# Substitutions in a minibinder against a MarR-type protein

The target is an HTH marR-type domain-containing protein from Alphaproteobacteria.

Target sequence: MAFPADTGSSYDLDKQVGFRLRLAMQKHTDIFFKNMDLGLTQAQFATMARLRTTGACSQNQLGRSVGLDTASMVGVIRRLKARKLISIAKNKEDRRRVIIDLTAAGHMLIGNAIEMGTRANEQTLAPLTATQRKQLISLLSLLVASEDDAPEE

Starting binder: MRSFEDASPEELRRFADYELTHGLPLMDVERAREAVAAFEELVRRGIPVDGQVDVDDGYQYAQYILRKAR

Backbone model:
Amino acid sequence: MAFPADTGSSYDLDKQVGFRLRLAMQKHTDIFFKNMDLGLTQAQFATMARLRTTGACSQNQLGRSVGLDTASMVGVIRRLKARKLISIAKNKEDRRRVIIDLTAAGHMLIGNAIEMGTRANEQTLAPLTATQRKQLISLLSLLVASEDDAPEE
Amino acid sequence: MRSFEDASPEELRRFADYELTHGLPLMDVERAREAVAAFEELVRRGIPVDGQVDVDDGYQYAQYILRKAR
């Protein structure tokens, strides 16, 4: 027996942010992989791109800078190391900590991968005007910012 | 299609890890079917994998390959 539609309900799934974000991410993930033929997942790509920008850093700093918890970052690091795209060294001042940096091969690969990531970004954003693209990125940044770090308007 | 019913948890993890995170550039329809089967067997048994975020990305790509082939 089917339930009747609730025509008086205030709840609208299509307006729920979690639902909309999930659909958008699914679409972007398909577009990303269609353009990324260097065998990088989104997390691996973000990690290498961040390392290119910031240089060598600790595993914890890297995880925070790309929004990955410790378990996820361990897996990403292991996979990038296996491909010889990163190097891991002990910290000279604290041998219990490790410093992660791109290898020469890593630098070359991320340089090529950025072009592919840029194409994916343009394809995902293709339905939007330039103004809408700026607004979207700004709003997403607000959603993920902490209260103390929220940009002023 | 390859069956993973008898694969050890360690074999499933190694296979899924490679196929869904590193093997993506060489993935064709047959490999995508195998990668999906191995991942779904891990899920059926409740066996976790290291770095699930990477494996989930690769699984979505394998499913994309299968959809494209239909």
């Amino acid at each position: 027996m089917a339930f009747p539609a609730d025509t008086g309900s205030s709840y609208d799934l299509d307006k729920q942010v979690g639902f909309r974000l999930r659909l958008a991410m699914q679409k972007h993930t398909d577009i990303f992989f269609k353009n990324m033929d260097l065998g990088l997942t989104q997390a691996q790509f973000a990690t290498m791109a961040r390392l290119r920008t910031t240089g060598a850093c600790s595993q914890n700093q890297l995880g925070r800078s790309v929004g990955l918890d410790t378990a996820s970052m361990v897996g990403v690091i292991r996979r990038l190391k296996a491909r010889k795209l990163i190097s891991i060294a002990k910290n000279k001042e604290d041998r219990r900590r490790v410093i992660i940096d791109l290898t020469a091969a890593g630098h070359m690969l991320i340089g090529n991968a950025i072009e592919m990531g840029t194409r994916a970004n343009e394809q995902t954003l293709a339905p939007l005007t330039a103004t809408q693209r700026k607004q979207l990125i700004s709003l997403l940044s607000l959603l993920v910012a902490s209260e103390d770090d929220a940009p002023e308007e | 299609m390859r069956s993973f019913e008898d694969a050890s948890p360690e074999e499933l993890r190694r296979f899924a890890d490679y196929e869904l995170t590193h093997g993506l550039p060489l993935m064709d329809v047959e490999r995508a079917r195998e990668a999906v089967a191995a991942f779904e067997e891990l899920v059926r048994r409740g066996i976790p994998v290291d770095g699930q975020v990477d494996v989930d990305d690769g699984y979505q790509y394998a499913q994309y390959i299968l959809r494209k082939a239909r």

All structures and binding effects described here are computed rather than measured.

## Step 1: D17S

According to the structural model, D17S decreases binding to the target. It removes a negative charge from binder helix 1, but neither the starting design nor the variant can be placed reliably on the target, so contacts offer no explanation. The starting design is kept.

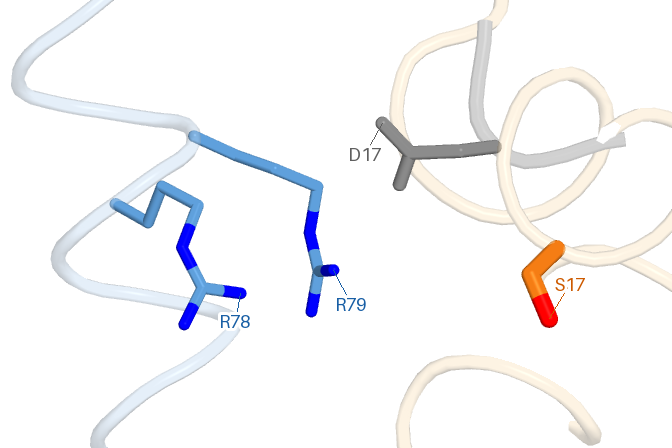
D17S near target R78 and R79, with the old side chain gray, the new one orange and target residues blue. Dashes in these pictures mark polar contacts in a single prediction; some don't hold up in repeat predictions, and the text doesn't count them.

## Step 2: Q60K

For Q60K, predicted binding to the target is lower. A neutral amide in binder helix 3 becomes a positive amine, again with no dependable complex to interpret. Q60 stays.

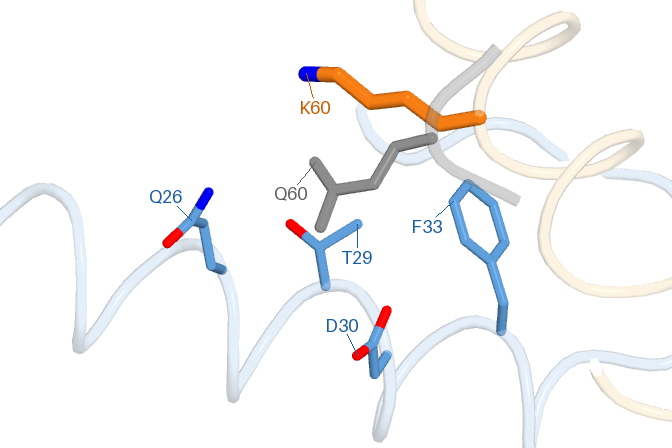
Q60K near target Q26, T29, D30 and F33.

## Step 3: L24N, G51A and R67K

The L24N, G51A and R67K variant is predicted to engage the target less strongly than the starting design does. Two substitutions alter binder loops, and the third conserves a positive charge in helix 3. The binder's placement remains uncertain, leaving the cause unclear, and none is retained.

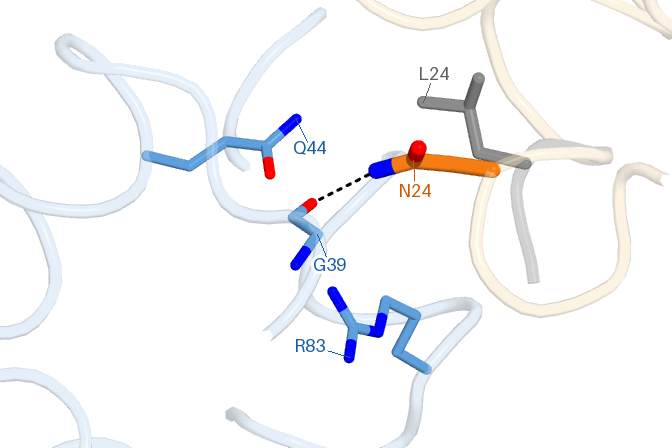
L24N near target G39, Q44 and R83.

## Step 4: P25A, V53A and Y61K

If the binder undergoes P25A, V53A and Y61K, its complex with the target is expected to form more readily. A defined interface now appears. In binder helix 3, the A53 backbone hydrogen-bonds to target S72, and K61 lies against target F33, a pairing that suits lysine's long hydrocarbon stem. The binder's loop residue A25 only grazes target D37 and G39.

Trimming bulk at positions 53 and 61 may let the helix approach more closely, although the three effects cannot be separated. This variant becomes the best design so far.

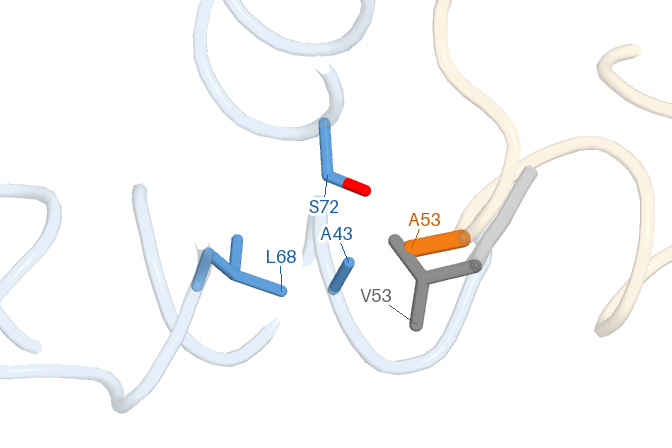
V53A near target A43, L68 and S72.

## Step 5: D17S, Q52D and K61R

The D17S, Q52D and K61R form of the binder is predicted to grip the target far less tightly. Beforehand, binder D17 forms salt bridges with target R78 and R79, binder Q52 brushes target S72, and binder K61 rests on target F33. Afterward, no reliable arrangement emerges. Serine cannot balance the arginines' charge, which may contribute. All three are discarded.

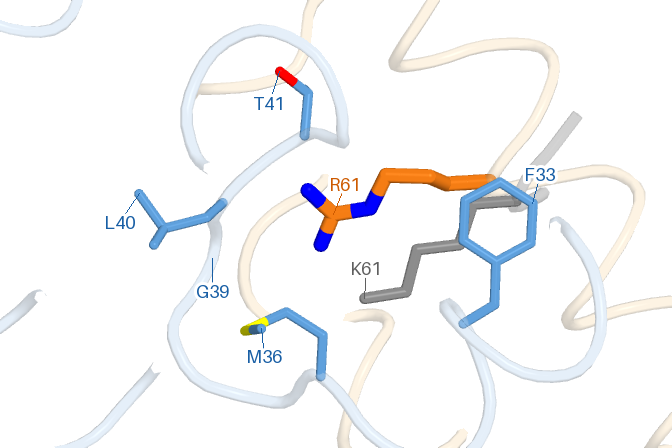
K61R near target F33, M36 and T41.

## Step 6: H22Y

In the structural model, H22Y greatly decreases binding. H22, in binder helix 1, lies against target R83, whereas the tyrosine variant has no well-defined position on the target. The larger ring may be hard to accommodate. H22 stays.

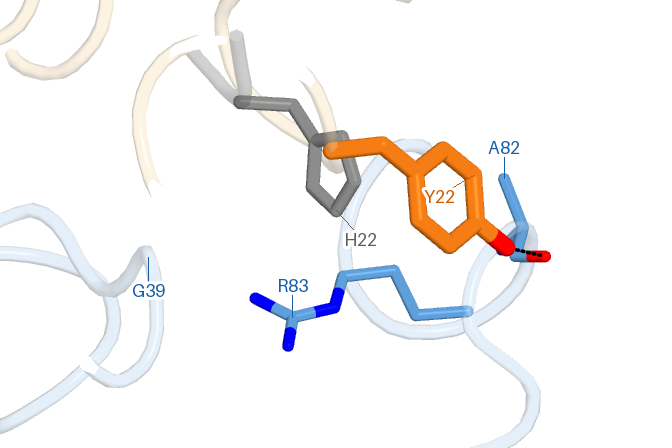
H22Y near target G39, A82 and R83.

## Step 7: D17P, M27R and Y64I

For D17P, M27R and Y64I, computed binding is much lower, and the complex becomes uncertain. Proline removes the charge facing target R78 and R79 and may distort binder helix 1. Isoleucine replaces a ring that covers target D30, F33 and K34, while arginine adds charge where binder M27 skims target F33. Any of these could matter, and none is kept.

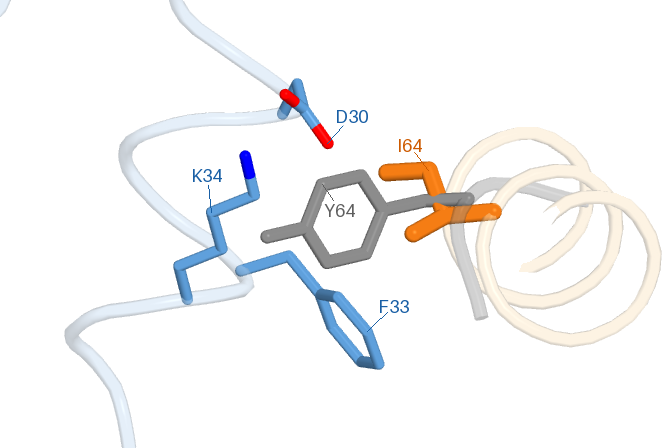
Y64I near target D30, F33 and K34.

## Step 8: E19V

The E19V variant is predicted to engage the target far more strongly than the best design so far does. Neither side chain at this helix 1 position makes a lasting target contact, but its neighbors shift. Binder L20 gains a backbone hydrogen bond to target Q44 and packing against target R79, and binder T21 takes over from H22 against target R83. Meanwhile, target R79 loses a hydrogen bond with the binder's G51 backbone and its packing with binder D54.

The benefit therefore seems indirect: exchanging a charge for a compact hydrophobic group may change how helix 1 sits. E19V is carried forward.

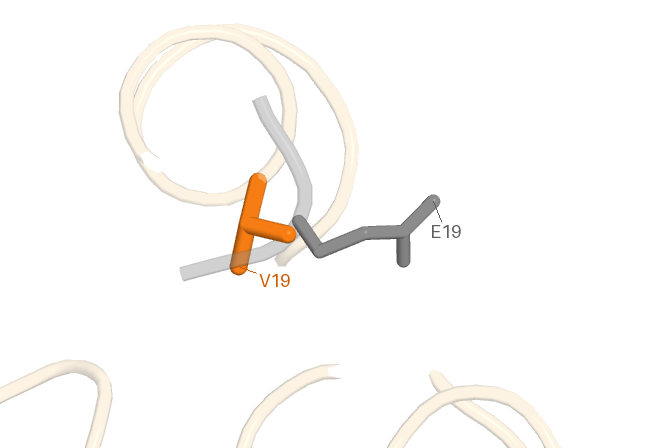
E19V, with no target residue close enough to be drawn.

## Step 9: L20K

With L20K, the complex is expected to form much less readily. Binder L20 nestles against target R79, and the lysine variant cannot be placed with confidence. Putting a positive charge beside arginine plausibly turns favorable packing into repulsion. L20 stays.

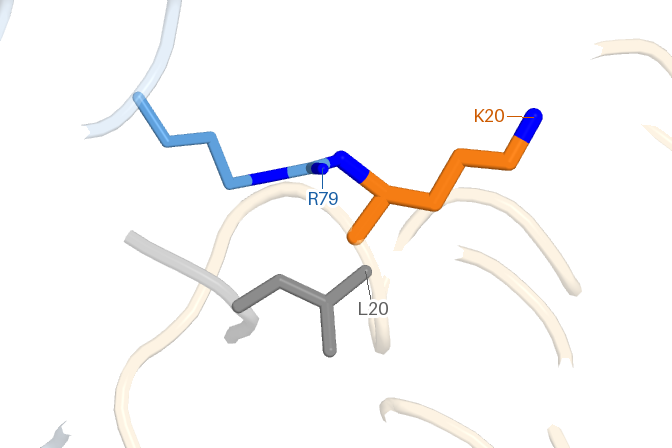
L20K near target R79.

## Step 10: H22R

The H22R form grips the target less tightly in the model. Binder H22 now only brushes target R83. Arginine packs against that residue, and the binder's T21 backbone gains a hydrogen bond to it, but two positive charges are brought together. Repulsion probably outweighs the added contacts, and H22 is retained.

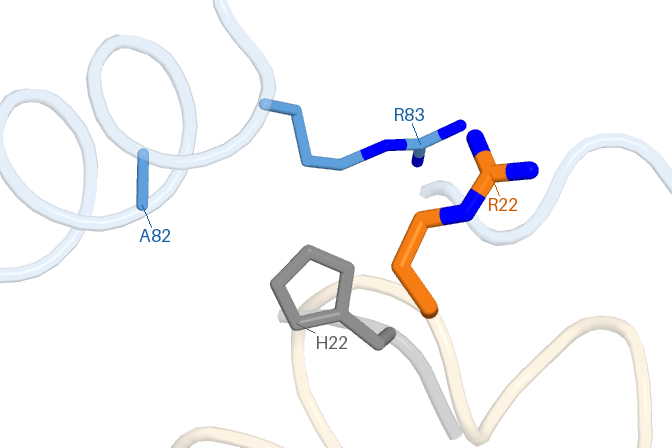
H22R near target A82 and R83.

## Step 11: G51W and D54T

According to the model, G51W with D54T sharply decreases binding, leaving no dependable complex. Before the change, binder G51 shares a backbone hydrogen bond with target A71, and binder D54 hydrogen-bonds to target T41 and Q44 while pairing with target R79. Tryptophan may crowd the loop, and threonine cannot form the salt bridge. Both are dropped.

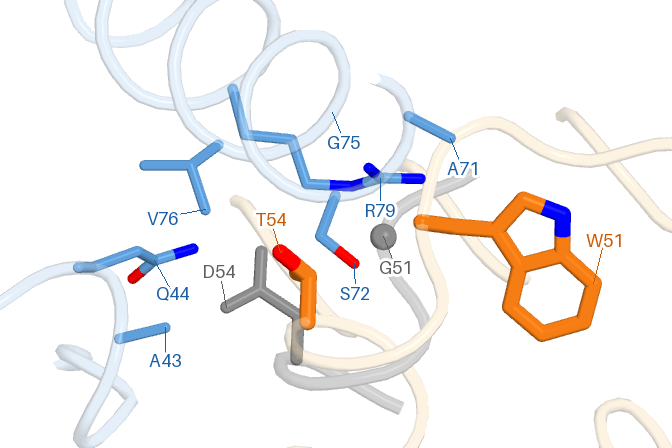
D54T and G51W near target Q44, A71, S72 and R79.

## Step 12: D17Q, A25Q and G51W

For D17Q, A25Q and G51W, predicted binding is far lower, and the binder's position is unresolved. Q17 lacks the charge that pairs with target R78 and R79. The other substitutions enlarge small loop residues, with position 25 beside target D37 to G39 and position 51 beside target A71. Lost attraction and crowding are both plausible, and none of the three is kept.

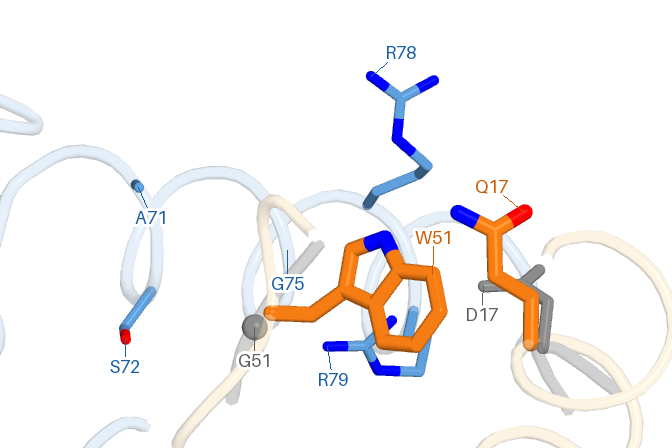
G51W and D17Q near target A71, R78 and R79.

## Step 13: L20M

The L20M variant is computed to engage the target less strongly than the best design so far does. Methionine preserves the backbone hydrogen bond to target Q44 and the packing with target R79, which binder D54 now also leans against. These contacts do not explain the decline, though methionine's flexibility may carry a cost. L20 stays.

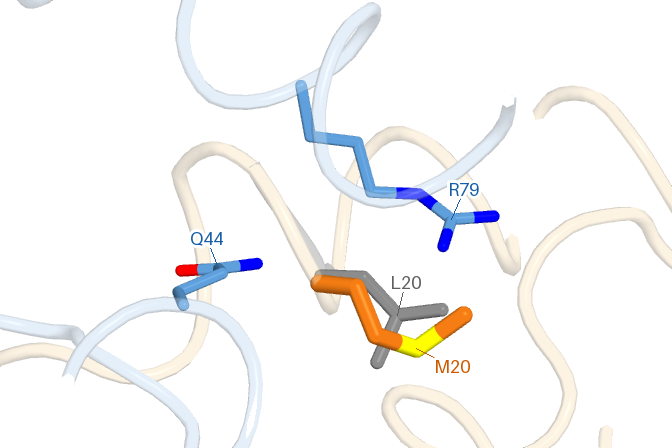
L20M near target Q44 and R79.

## Step 14: D17Y and D50Y

If the binder undergoes D17Y and D50Y, the complex is predicted to form far less readily. Both aspartates form salt bridges with target R78, and the one at position 17 also pairs with target R79. With bulky, neutral rings in their place, no clear interface remains, probably because charge complementarity is lost. Neither substitution is retained.

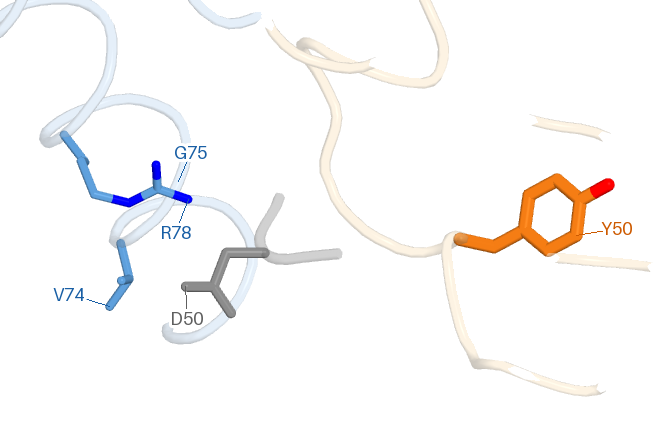
D50Y near target V74, G75 and R78.

## Step 15: D50E and Q60K

The D50E and Q60K form is predicted to grip the target more tightly. Binder E50 keeps the salt bridge to target R78 and the backbone hydrogen bond to target R79, while its longer side chain also lies across target V74 and G75. Binder K60 still rests on target T29 but gives up glutamine's hydrogen bonds to target D30 and the target's Q26 backbone. Elsewhere, binder D54 gains packing with target R79, and binder G51 loses its bond to target A71.

Glutamate's extra reach is a plausible source of the gain, since Q60K alone fares worse in step 2, but that comparison involves a different background. Both substitutions are carried forward.

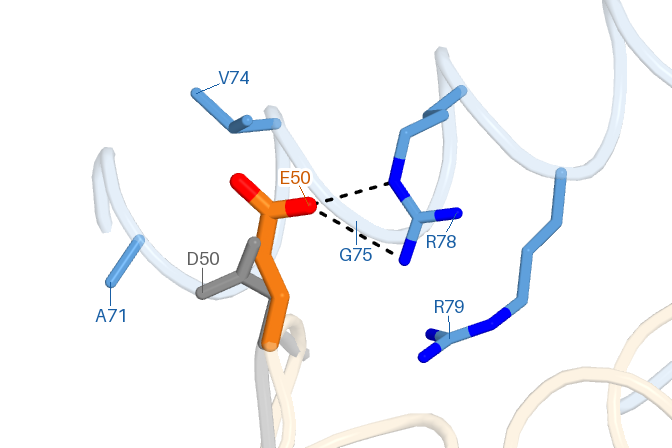
D50E near target V74, G75, R78 and R79.

## Step 16: Y64Q

In the structural model, Y64Q greatly decreases binding. Y64, in binder helix 3, spreads over target D30, F33 and K34, and the glutamine variant has no reliable placement. A broad aromatic surface appears important here, which is also consistent with the Y64I combination in step 7. Y64 stays.

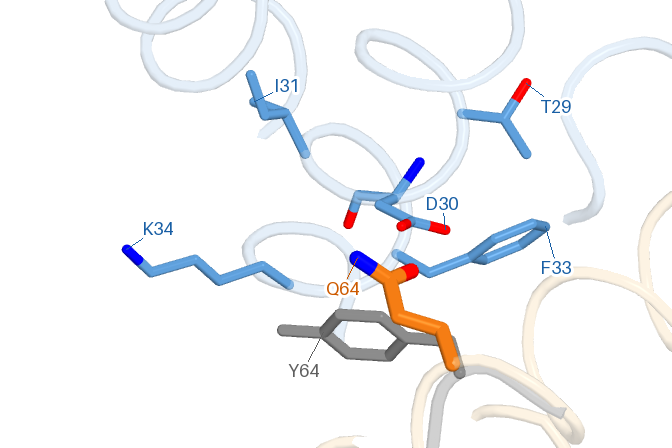
Y64Q near target D30, F33 and K34.

## Step 17: L20N, D57N and K60R

For L20N, D57N and K60R, computed binding is much lower, and the interface is no longer defined. Binder D57 sits against target F33, T41 and Q42 and hydrogen-bonds to both the side chain and backbone of Q42. Asparagine swaps an acceptor oxygen for a donor group, which could upset that network. However, L20N also makes the binder's contact with target R79 polar, and K60R enlarges the group beside target T29. All three are discarded.

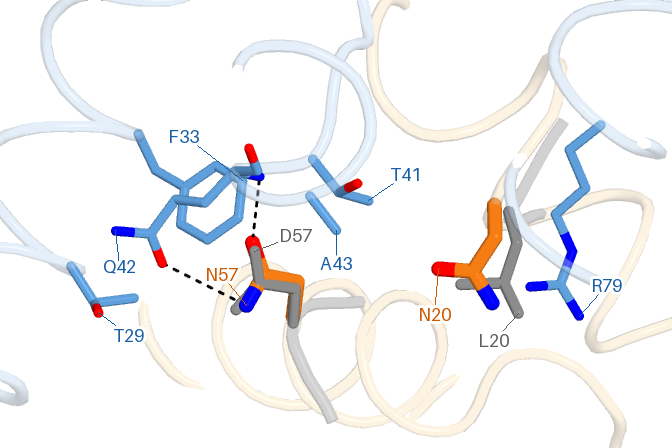
D57N and L20N near target F33, T41, Q42 and R79.

## Step 18: L20A, E50D and K61R

The L20A, E50D and K61R variant is predicted to engage the target far less strongly than the best design so far does. Binder A20 keeps leucine's contacts, though with a smaller side chain. Binder D50 keeps only its backbone bond to target R79, losing the salt bridge to R78 and the packing with V74 and G75. Contacts from binder L24 to target G39 and from binder A53 to target S72 also disappear.

Binder R61 stays against target F33, now joined by binder K60, and adds a hydrogen bond to the target's M36 backbone. These additions apparently do not offset the losses, and the variant is set aside.

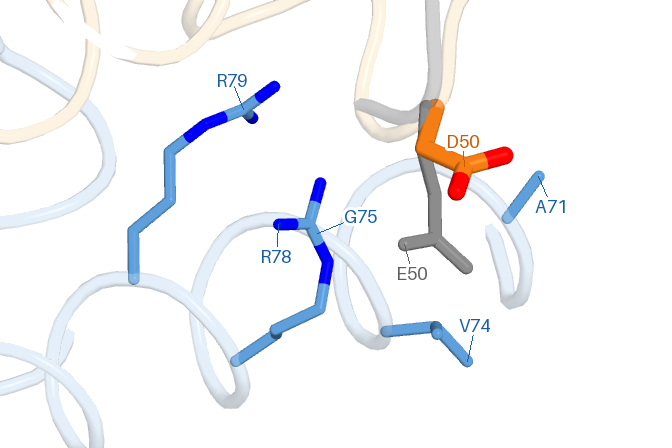
E50D near target V74, G75, R78 and R79.

## The resulting design

The best design overall comes from step 15 and carries E19V, P25A, D50E, V53A, Q60K and Y61K. Its predicted binding is far better than that of the starting design, and its interface is modeled with confidence.

Final binder: MRSFEDASPEELRRFADYVLTHGLALMDVERAREAVAAFEELVRRGIPVEGQADVDDGYKKAQYILRKAR

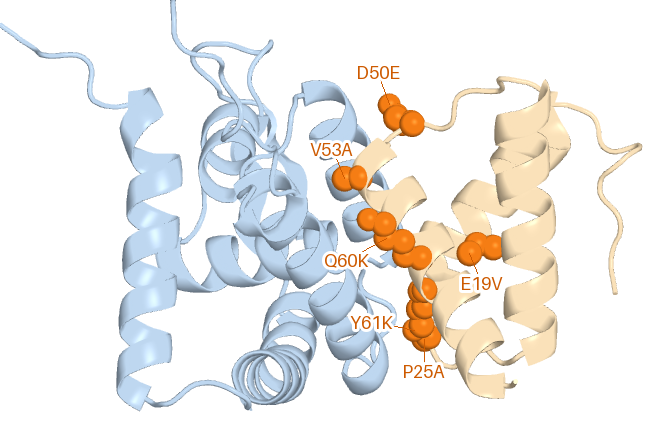
The whole final complex, with the target pale blue, the binder pale orange and side chains that differ from the start as orange spheres.

## What this target wants from a binder

The predictions favor acidic binder residues around target R78 and R79, supplied by D17, E50 and D54. Binder D54 and D57 also provide hydrogen bonds to the polar patch of target T41, Q42 and Q44. Most evidence for these acids comes from contacts and combined substitutions.

Single substitutions make a clearer case for leucine at binder position 20, against target R79, and tyrosine at 64, over target D30, F33 and K34. Binder K60 and K61 add packing against target T29 and F33, binder R67 pairs with target D30, and binder T21 meets target R83. Valine is favored at binder position 19 despite making no steady contact, and small residues at 25, 51 and 53 appear to suit close approaches.

The predictions argue against neutralizing the binder's interface acids, placing positive charge at 20 or 22 beside the target's arginines, adding large rings at 22 or 51, and removing the aromatic ring at 64.